# Substitutions in a minibinder against the ribonuclease P protein component

The binder covered a short strand of the target, the loops on either side of it, and neighbouring surface towards the C-terminal tail. The target was the protein component of ribonuclease P from Actinomycetes, and the binder was a 94-residue minibinder.

Target sequence: MLPSPQRISRGSEFTRTLRSGVRVNGSAVICYVADPCASTSPIGAEPVITYGGPRFGLIVSKSVGDAVCRHRVARRLRAAAAAVSDDCESQWSVVIRALPSAASTPTSELERQLRRAVGRARSRWSPTGMV

Starting binder sequence: GRYRVSLKFDVKVTAEIAAAMKVVLLDKDRGKLAESNSKGPVRPDPDDPNVAVLDLEVPAGSPAPDTAAVHFYPMKNGKPPEIKSVSLDIKKLN

Predicted structure:
Amino acid sequence: MLPSPQRISRGSEFTRTLRSGVRVNGSAVICYVADPCASTSPIGAEPVITYGGPRFGLIVSKSVGDAVCRHRVARRLRAAAAAVSDDCESQWSVVIRALPSAASTPTSELERQLRRAVGRARSRWSPTGMV
Amino acid sequence: GRYRVSLKFDVKVTAEIAAAMKVVLLDKDRGKLAESNSKGPVRPDPDDPNVAVLDLEVPAGSPAPDTAAVHFYPMKNGKPPEIKSVSLDIKKLN
């Protein structure tokens, strides 16, 4: 059973998000948010086409805890991602790296940190004064 | 300035498909110039069943449009179209 928001299914999209995304550091997570419009692509190529809602990838390393702990953190991060997905642009790719403190961070605070990352990404792509 | 953006696909563009589309107009450096919304919606071209069309306003002083990005939102009652080819036309209206 997969979570409501889509998962990043391709390794290249995962890597591009880490390399090219807006990085937002929080106390419990580090978020990378990529917009296909912001990634480097061949100029004059066919239009980039994406499908579905925002896609999420997780990095939950051994530094977060044992396997049971990591699985629980991943589940809670997927829930938090689902909760903030309506605030994301549908074309975005988001990678969430859990920090050790994520294991003890309430899901509502995980959501807050994700929403902050979304806000930073939106500010990056929305010119000031546009109406 | 105002631009008409036409996208020709290898599938028919139904009203449901057009309603699920987001189109972002980009300059040569992939900077965002404008995007579709309820005031400038994507619509099927009445003259060509494979074309989606929209009009976009780009702020004065912006770089010239070069390409577009297309996103299909999740469709409640169907799967998104499987698109194998797309061609783009951008025409300045004023």
């Amino acid at each position: 059973m997969l979570p409501s928001p889509q998962r990043i299914s391709r390794g290249s999209e995962f890597t591009r998000t880490l390399r090219s995304g807006v990085r937002v550091n929080g106390s419990a997570v580090i978020c990378y948010v990529a917009d296909p419009c912001a990634s480097t692509s061949p100029i004059g190529a066919e239009p980039v086409i994406t499908y579905g809602g925002p896609r999420f990838g997780l990095i939950v390393s051994k530094s977060v805890g044992d396997a049971v702990c990591r699985h629980r953190v991943a589940r809670r991060l997927r829930a938090a991602a689902a909760a903030v997905s309506d605030d994301c642009e549908s074309q975005w790719s988001v990678v969430i790296r859990a920090l050790p403190s994520a294991a003890s961070t309430p899901t509502s605070e995980l959501e807050r940190q994700l929403r902050r990352a979304v806000g930073r990404a939106r500010s990056r792509w929305s010119p000031t004064g546009m109406v | 300035g105002r631009y008409r953006v036409s996208l020709k696909f290898d599938v028919k563009v139904t009203a449901e498909i057009a309603a699920a589309m987001k189109v972002v107009l980009l300059d040569k450096d992939r900077g965002k110039l404008a995007e579709s919304n309820s005031k400038g919606p994507v619509r099927p071209d009445p003259d060509d069943p494979n074309v989606a069309v929209l009009d976009l306003e780009v702020p004065a002083g912006s770089p010239a449009p070069d390409t577009a990005a297309v996103h299909f939102y999740p469709m409640k009652n169907g799967k998104p179209p499987e698109i194998k080819s797309v061609s783009l036309d951008i025409k300045k209206l004023n």

Every structure and effect described here came from computer prediction of the interface, not from measurement. Each variant was made from, and compared with, the parent sequence, meaning the best design up to that point. All substitutions were in the binder.

1. As a variant of the starting sequence, F72A was a weaker predicted binder. Binder Phe72, in strand 5, had rested against target Ile49 and Tyr51 while its backbone hydrogen-bonded to those of Thr50 and Gly52. With alanine, the binder could not be placed reliably. Alanine can form the same backbone bonds, so the loss of the ring's hydrophobic packing was the likely cause.

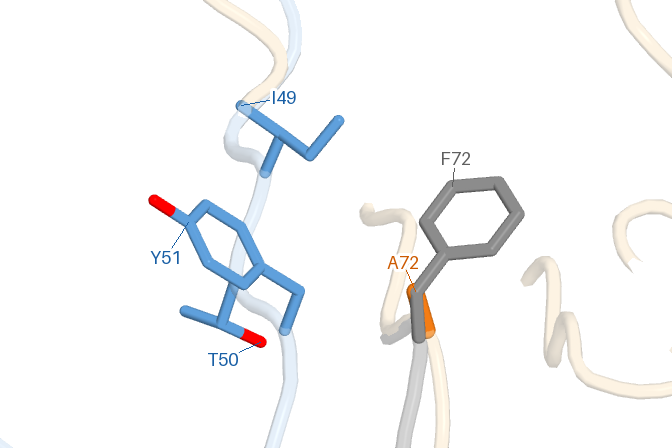
F72A, with the old side chain in gray, the new one in orange, and target Ile49, Thr50 and Tyr51 in blue. Only one of the repeated predictions is pictured each time, with dashes for its possible hydrogen bonds; the text counts only contacts that most of the models share.

2. The predicted outcome of R30L/A69Q was a loss of binding. Binder Arg30, in a loop, had hydrogen-bonded to the backbone of target Pro36 and touched Ser41, while Ala69 in strand 5 sat against target Cys37. No dependable complex emerged. Leucine lacks arginine's hydrogen-bond donors and glutamine may have crowded Cys37, but the two effects were not separated.

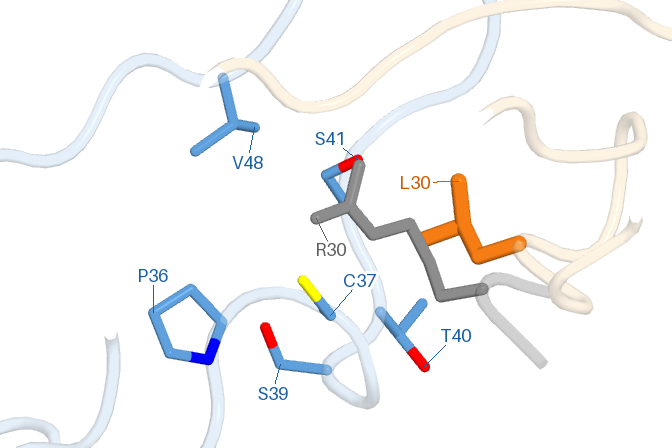
R30L near target Pro36, Cys37, Thr40 and Ser41.

3. Against the target, the F9I variant was predicted to perform on par with the parent sequence. Binder Phe9, in strand 1, had only grazed target Ile49, and isoleucine made no lasting contact. This ring apparently contributed little to the interface, and the parent was retained.

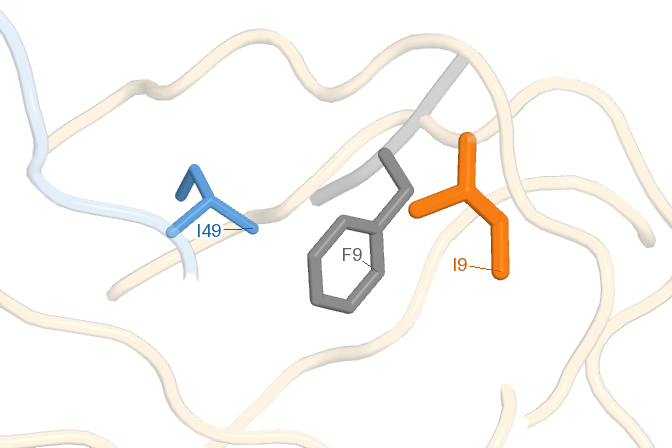
F9I beside target Ile49.

4. G40S probably left the binder holding the target more tightly, according to the prediction. Neither glycine nor serine at this loop position kept contact with the target. Elsewhere, binder Lys32 gained a salt bridge with target Asp35, packing against Ala38 and a hydrogen bond to the Trp125 backbone. Serine restricts the backbone more than glycine does and may have helped indirectly. This variant became the parent sequence.

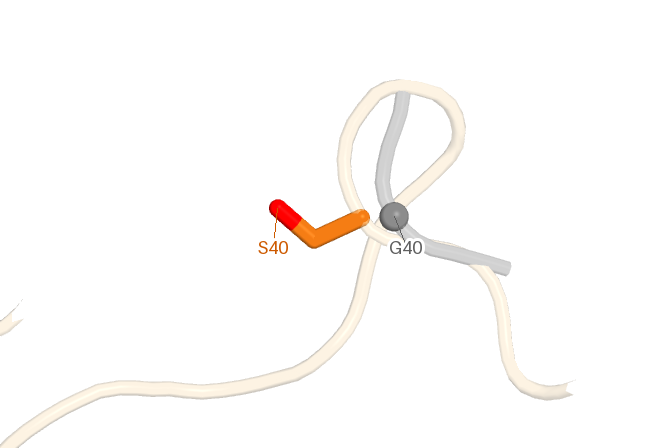
G40S, with no target residue close enough to be drawn.

5. As a variant of the parent sequence, T67I/A69L was a weaker binder in the model. In strand 5, Thr67 had brushed target Ala45 and Pro47, whereas isoleucine held no contact. Leu69 reached beyond target Cys37 to Pro36, Val48 and Gln91. Binder Leu26 also met Cys37 and binder Ala68 gained a backbone bond to Val48, but Lys32 lost its newly acquired interactions. The extra bulk may have displaced more useful contacts than it supplied.

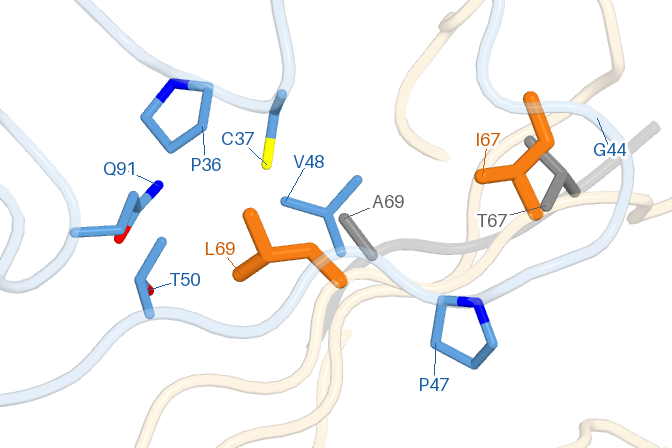
T67I/A69L with target Pro36, Cys37, Pro47, Val48 and Gln91.

6. The computed outcome of H71F/P80W was a large loss of binding. Binder His71, in strand 5, had hydrogen-bonded to target Thr50, Ser90 and the Gly52 backbone, and lay against Tyr51 and Gln91. Binder Pro80, in a loop, had leaned on Tyr51. The variant's placement was uncertain. A phenyl ring cannot replace histidine's hydrogen bonds, although the bulky tryptophan could also have been responsible.

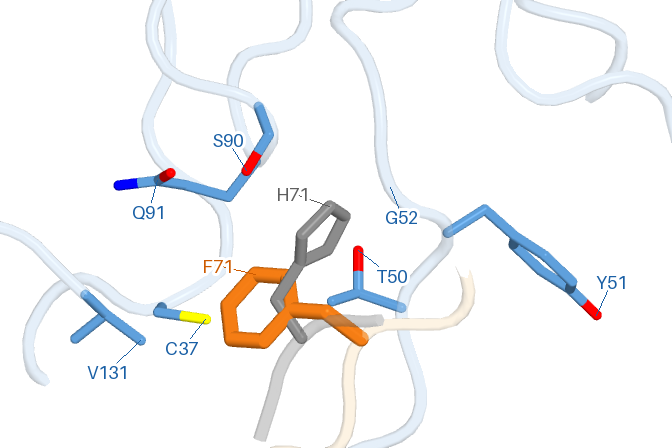
H71F among target Thr50, Tyr51, Gly52, Ser90 and Gln91.

7. Against the target, the K22T/F72H variant was predicted to perform far worse than the parent sequence. Binder Lys22, in strand 2, had formed a salt bridge with target Glu89 and a hydrogen bond with Gln91. No reliable binding arrangement remained. Threonine is short and uncharged, and histidine put a more polar ring where Phe72 had covered target Ile49 and Tyr51, so either could have contributed.

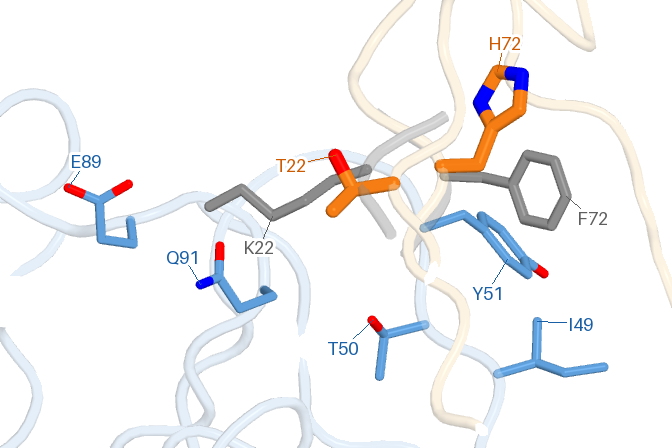
K22T/F72H with target Ile49, Tyr51, Glu89 and Gln91.

8. P59A/F72P probably left the binder attached far less tightly, as modelled. Binder Pro59, in a loop, had made no consistent contact, and the variant had no well-defined position on the target. Proline at 72 was the likelier cause, since it lacks both the aromatic ring and the backbone NH used in pairing with the target strand.

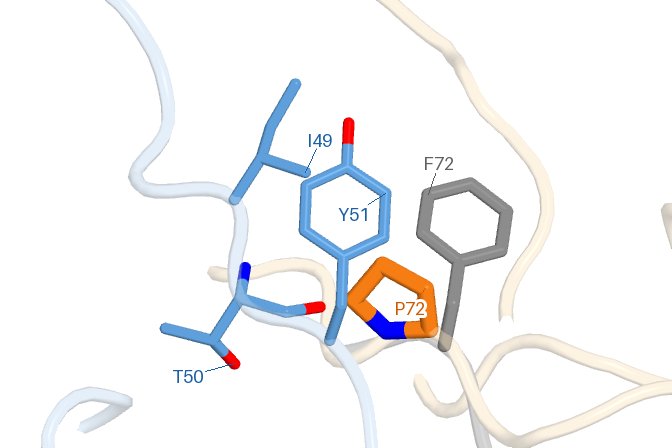
F72P laid onto the parent's pose, with target Ile49, Thr50 and Tyr51.

9. As a variant of the parent sequence, K32D/A69V was a much weaker predicted binder. The binder's loop residue Lys32 had paired with target Asp35 and lain against Ala38, Trp125 and Pro127. The variant could not be positioned with confidence. Aspartate would be expected to repel Asp35, while valine added branching beside target Cys37, and the share of each was unknown.

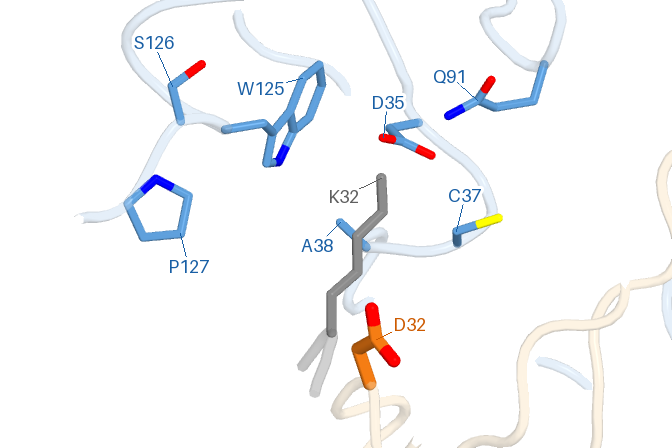
K32D with target Asp35, Ala38, Trp125 and Pro127.

10. The predicted outcome of F9Y was no real change in binding. Tyrosine gave up the faint contact with target Ile49, while binder Pro74 and Ile83 gained packing against target Ser90 and Tyr51, respectively. Binder Lys22 lost its bonds to target Glu89 and Gln91, and binder Lys32 lost its salt bridge. Those polar links were therefore perhaps dispensable, or offset by the new packing. The substitution was not kept.

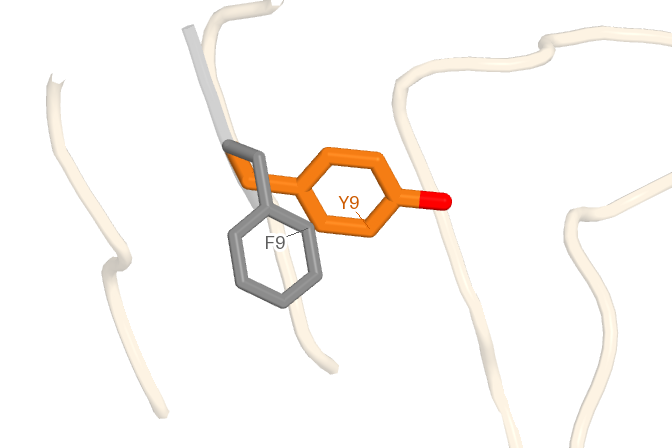
F9Y, with the old binder laid onto the new pose and no target residue near enough to draw.

11. Against the target, the H71K/V86I variant performed worse than the parent sequence in the prediction. Binder Val86, in strand 6, had nestled against target Pro47 and Ile49, and the variant yielded no trustworthy complex. Isoleucine preserved hydrophobic character, so suspicion fell mainly on lysine, whose flexible chain is unlikely to reproduce the hydrogen-bond geometry of the His71 ring.

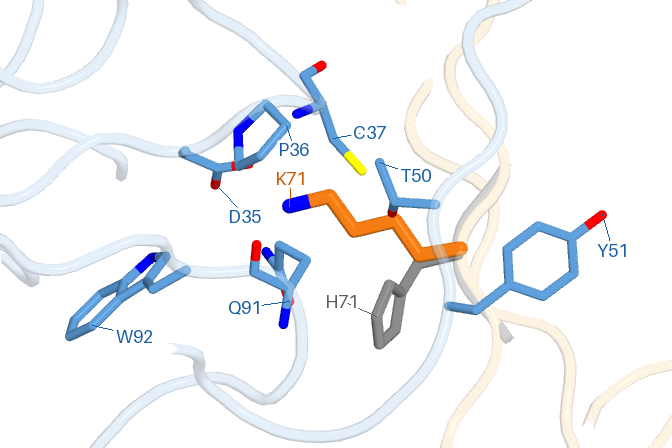
H71K laid onto the parent's pose, with target Cys37, Thr50, Tyr51 and Gln91.

12. L33Q/E82K probably left the binder gripping the target far more tightly, according to the model. In strand 3, Leu33 had skimmed target Pro127, and glutamine made no persistent contact. In a loop, Lys82 lightly touched target Tyr51, where glutamate had held no contact. Binder Lys28 gained packing against target Ile43, and the binder's Ile83 backbone hydrogen-bonded to Tyr51. Meanwhile, binder Lys32 lost its bond to target Trp125, and binder Glu35 and His71 lost packing against target Pro127 and Gly52. These exchanges did not explain so large a gain. Both substitutions entered the parent sequence.

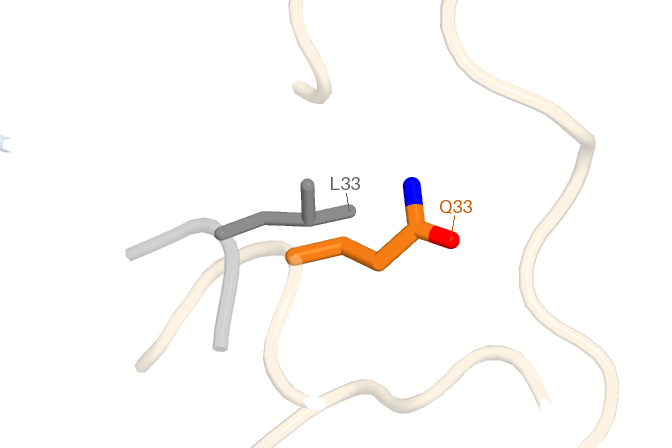
L33Q, with no target residue close enough to be drawn.

13. As a variant of the parent sequence, H71V/F72L was a far weaker computed binder. It had no clear position on the target. Valine could not supply histidine's side-chain bonds to target Thr50 and Ser90, and leucine offered no flat ring to target Ile49 and Tyr51. Hydrophobic character alone appeared insufficient for this pair of positions.

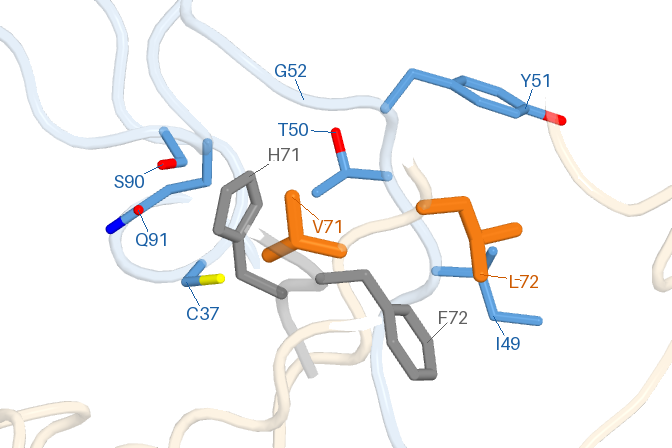
H71V/F72L with target Ile49, Thr50, Tyr51 and Ser90.

14. The modelled outcome of V24L/K32F was a large loss of binding. In strand 2, Leu24 touched target Cys37 as valine had. Binder Lys32 had by then been resting only on target Ala38, and phenylalanine lay against Pro127 and Met130 instead. Binder His71 regained packing with target Gly52, but binder Lys28 left Ile43. Crowding near Cys37 or removal of the positive charge may have outweighed the new hydrophobic contacts.

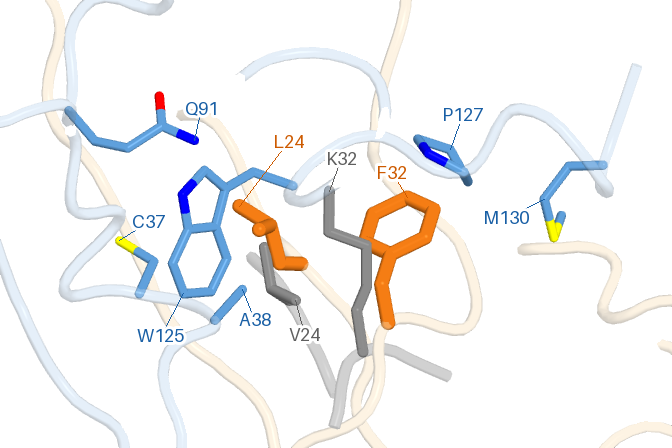
V24L/K32F with target Cys37, Ala38, Pro127 and Met130.

15. Against the target, the Y73F/V86S variant was predicted to perform much worse than the parent sequence. At loop position 73, phenylalanine preserved tyrosine's contact with target Ser90. Ser86, however, gave up valine's packing against target Pro47 and Ile49 and merely brushed Glu46. Binder Lys32 recovered its bond to target Trp125, while binder Lys28 lost Ile43. A small polar residue facing a hydrophobic patch was the most plausible cause, though it was not tested alone.

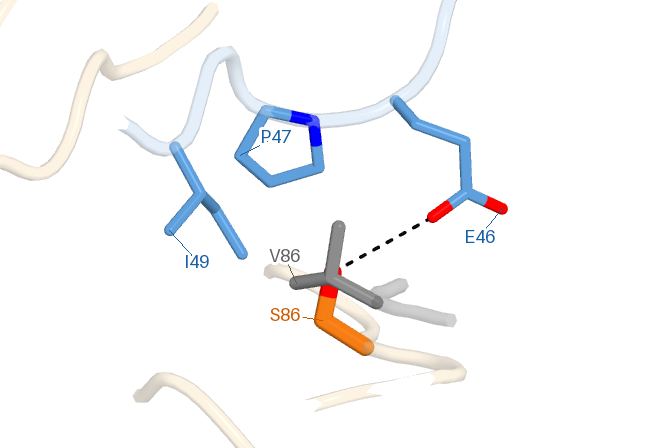
V86S with target Glu46, Pro47 and Ile49.

16. L54I/L56F probably left the binder holding the target more tightly, as computed. Neither strand 4 leucine had maintained contact with the target, and of the replacements only Phe56 grazed it, at Val131. The binder shifted, so that its Arg30 bonded to the target Ala38 backbone and met Ser41, and its Lys32 bonded to the Trp125 backbone. Binder Lys28 lost target Ile43, and binder Ile83 lost its bond to Tyr51. Repacking within the binder may have adjusted the fit. This variant became the parent sequence.

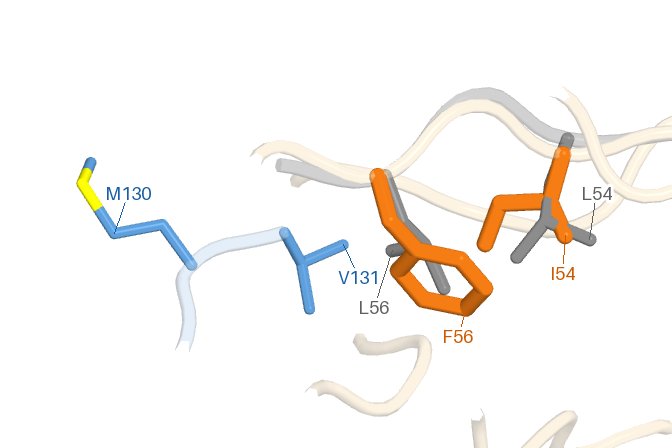
L54I/L56F, with the old binder laid onto the new pose, beside target Met130 and Val131.

17. As a variant of the parent sequence, Q33H/F72T was a far weaker predicted binder. Binder Gln33 had made only glancing contact with target Pro127, Thr128 and Gly129, and the variant gave no convincing complex. Threonine suits a strand but was probably too small and polar to cover target Ile49 and Tyr51, in line with the other replacements of Phe72.

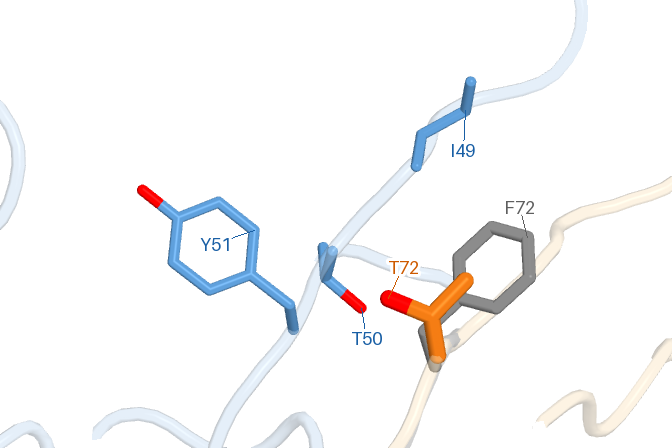
F72T with target Ile49, Thr50 and Tyr51.

The best design overall was variant 16, which carried L33Q/G40S/L54I/L56F/E82K. It was predicted to bind far better than the starting sequence, and its interface was modelled with confidence.

Final binder sequence: GRYRVSLKFDVKVTAEIAAAMKVVLLDKDRGKQAESNSKSPVRPDPDDPNVAVIDFEVPAGSPAPDTAAVHFYPMKNGKPPKIKSVSLDIKKLN

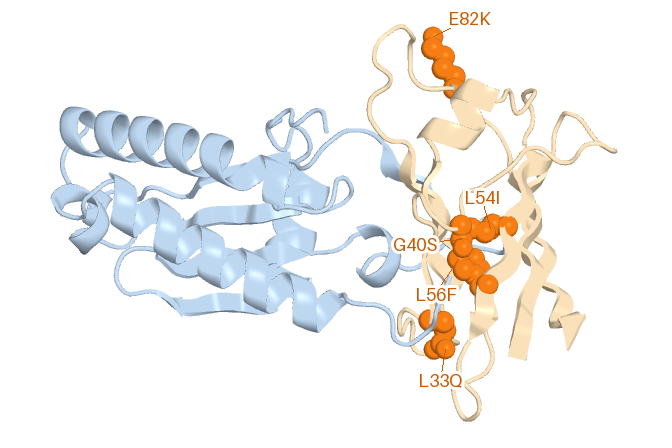
The whole final complex, with the target in pale blue, the binder in pale orange, and side chains that differ from the start as orange spheres.

The predictions favored a binder whose strand 5 paired, through the backbones of Val70 and Phe72, with target Val48, Thr50 and Gly52. They favored phenylalanine at 72 over target Ile49 and Tyr51, histidine at 71 for hydrogen bonds to target Thr50 and Ser90, and a hydrophobic valine at 86 against target Pro47 and Ile49. Of these, only Phe72 was tested alone. Around that core, the preferred designs kept compact Ala69 and Val24 beside target Cys37. They also kept long, positive side chains, with Arg30 reaching the target backbone around Ala38, Lys32 near target Asp35 and Trp125, and Lys22 near target Glu89, although the salt bridges came and went.

Predicted binding fell in every variant that replaced His71 or Phe72, enlarged residue 24 or 69, made residue 86 polar, or removed one of those positive side chains, so such changes appeared best avoided, with the caveat that most came in pairs. The predicted gains came from positions with little or no direct target contact, while the central pairing was left intact.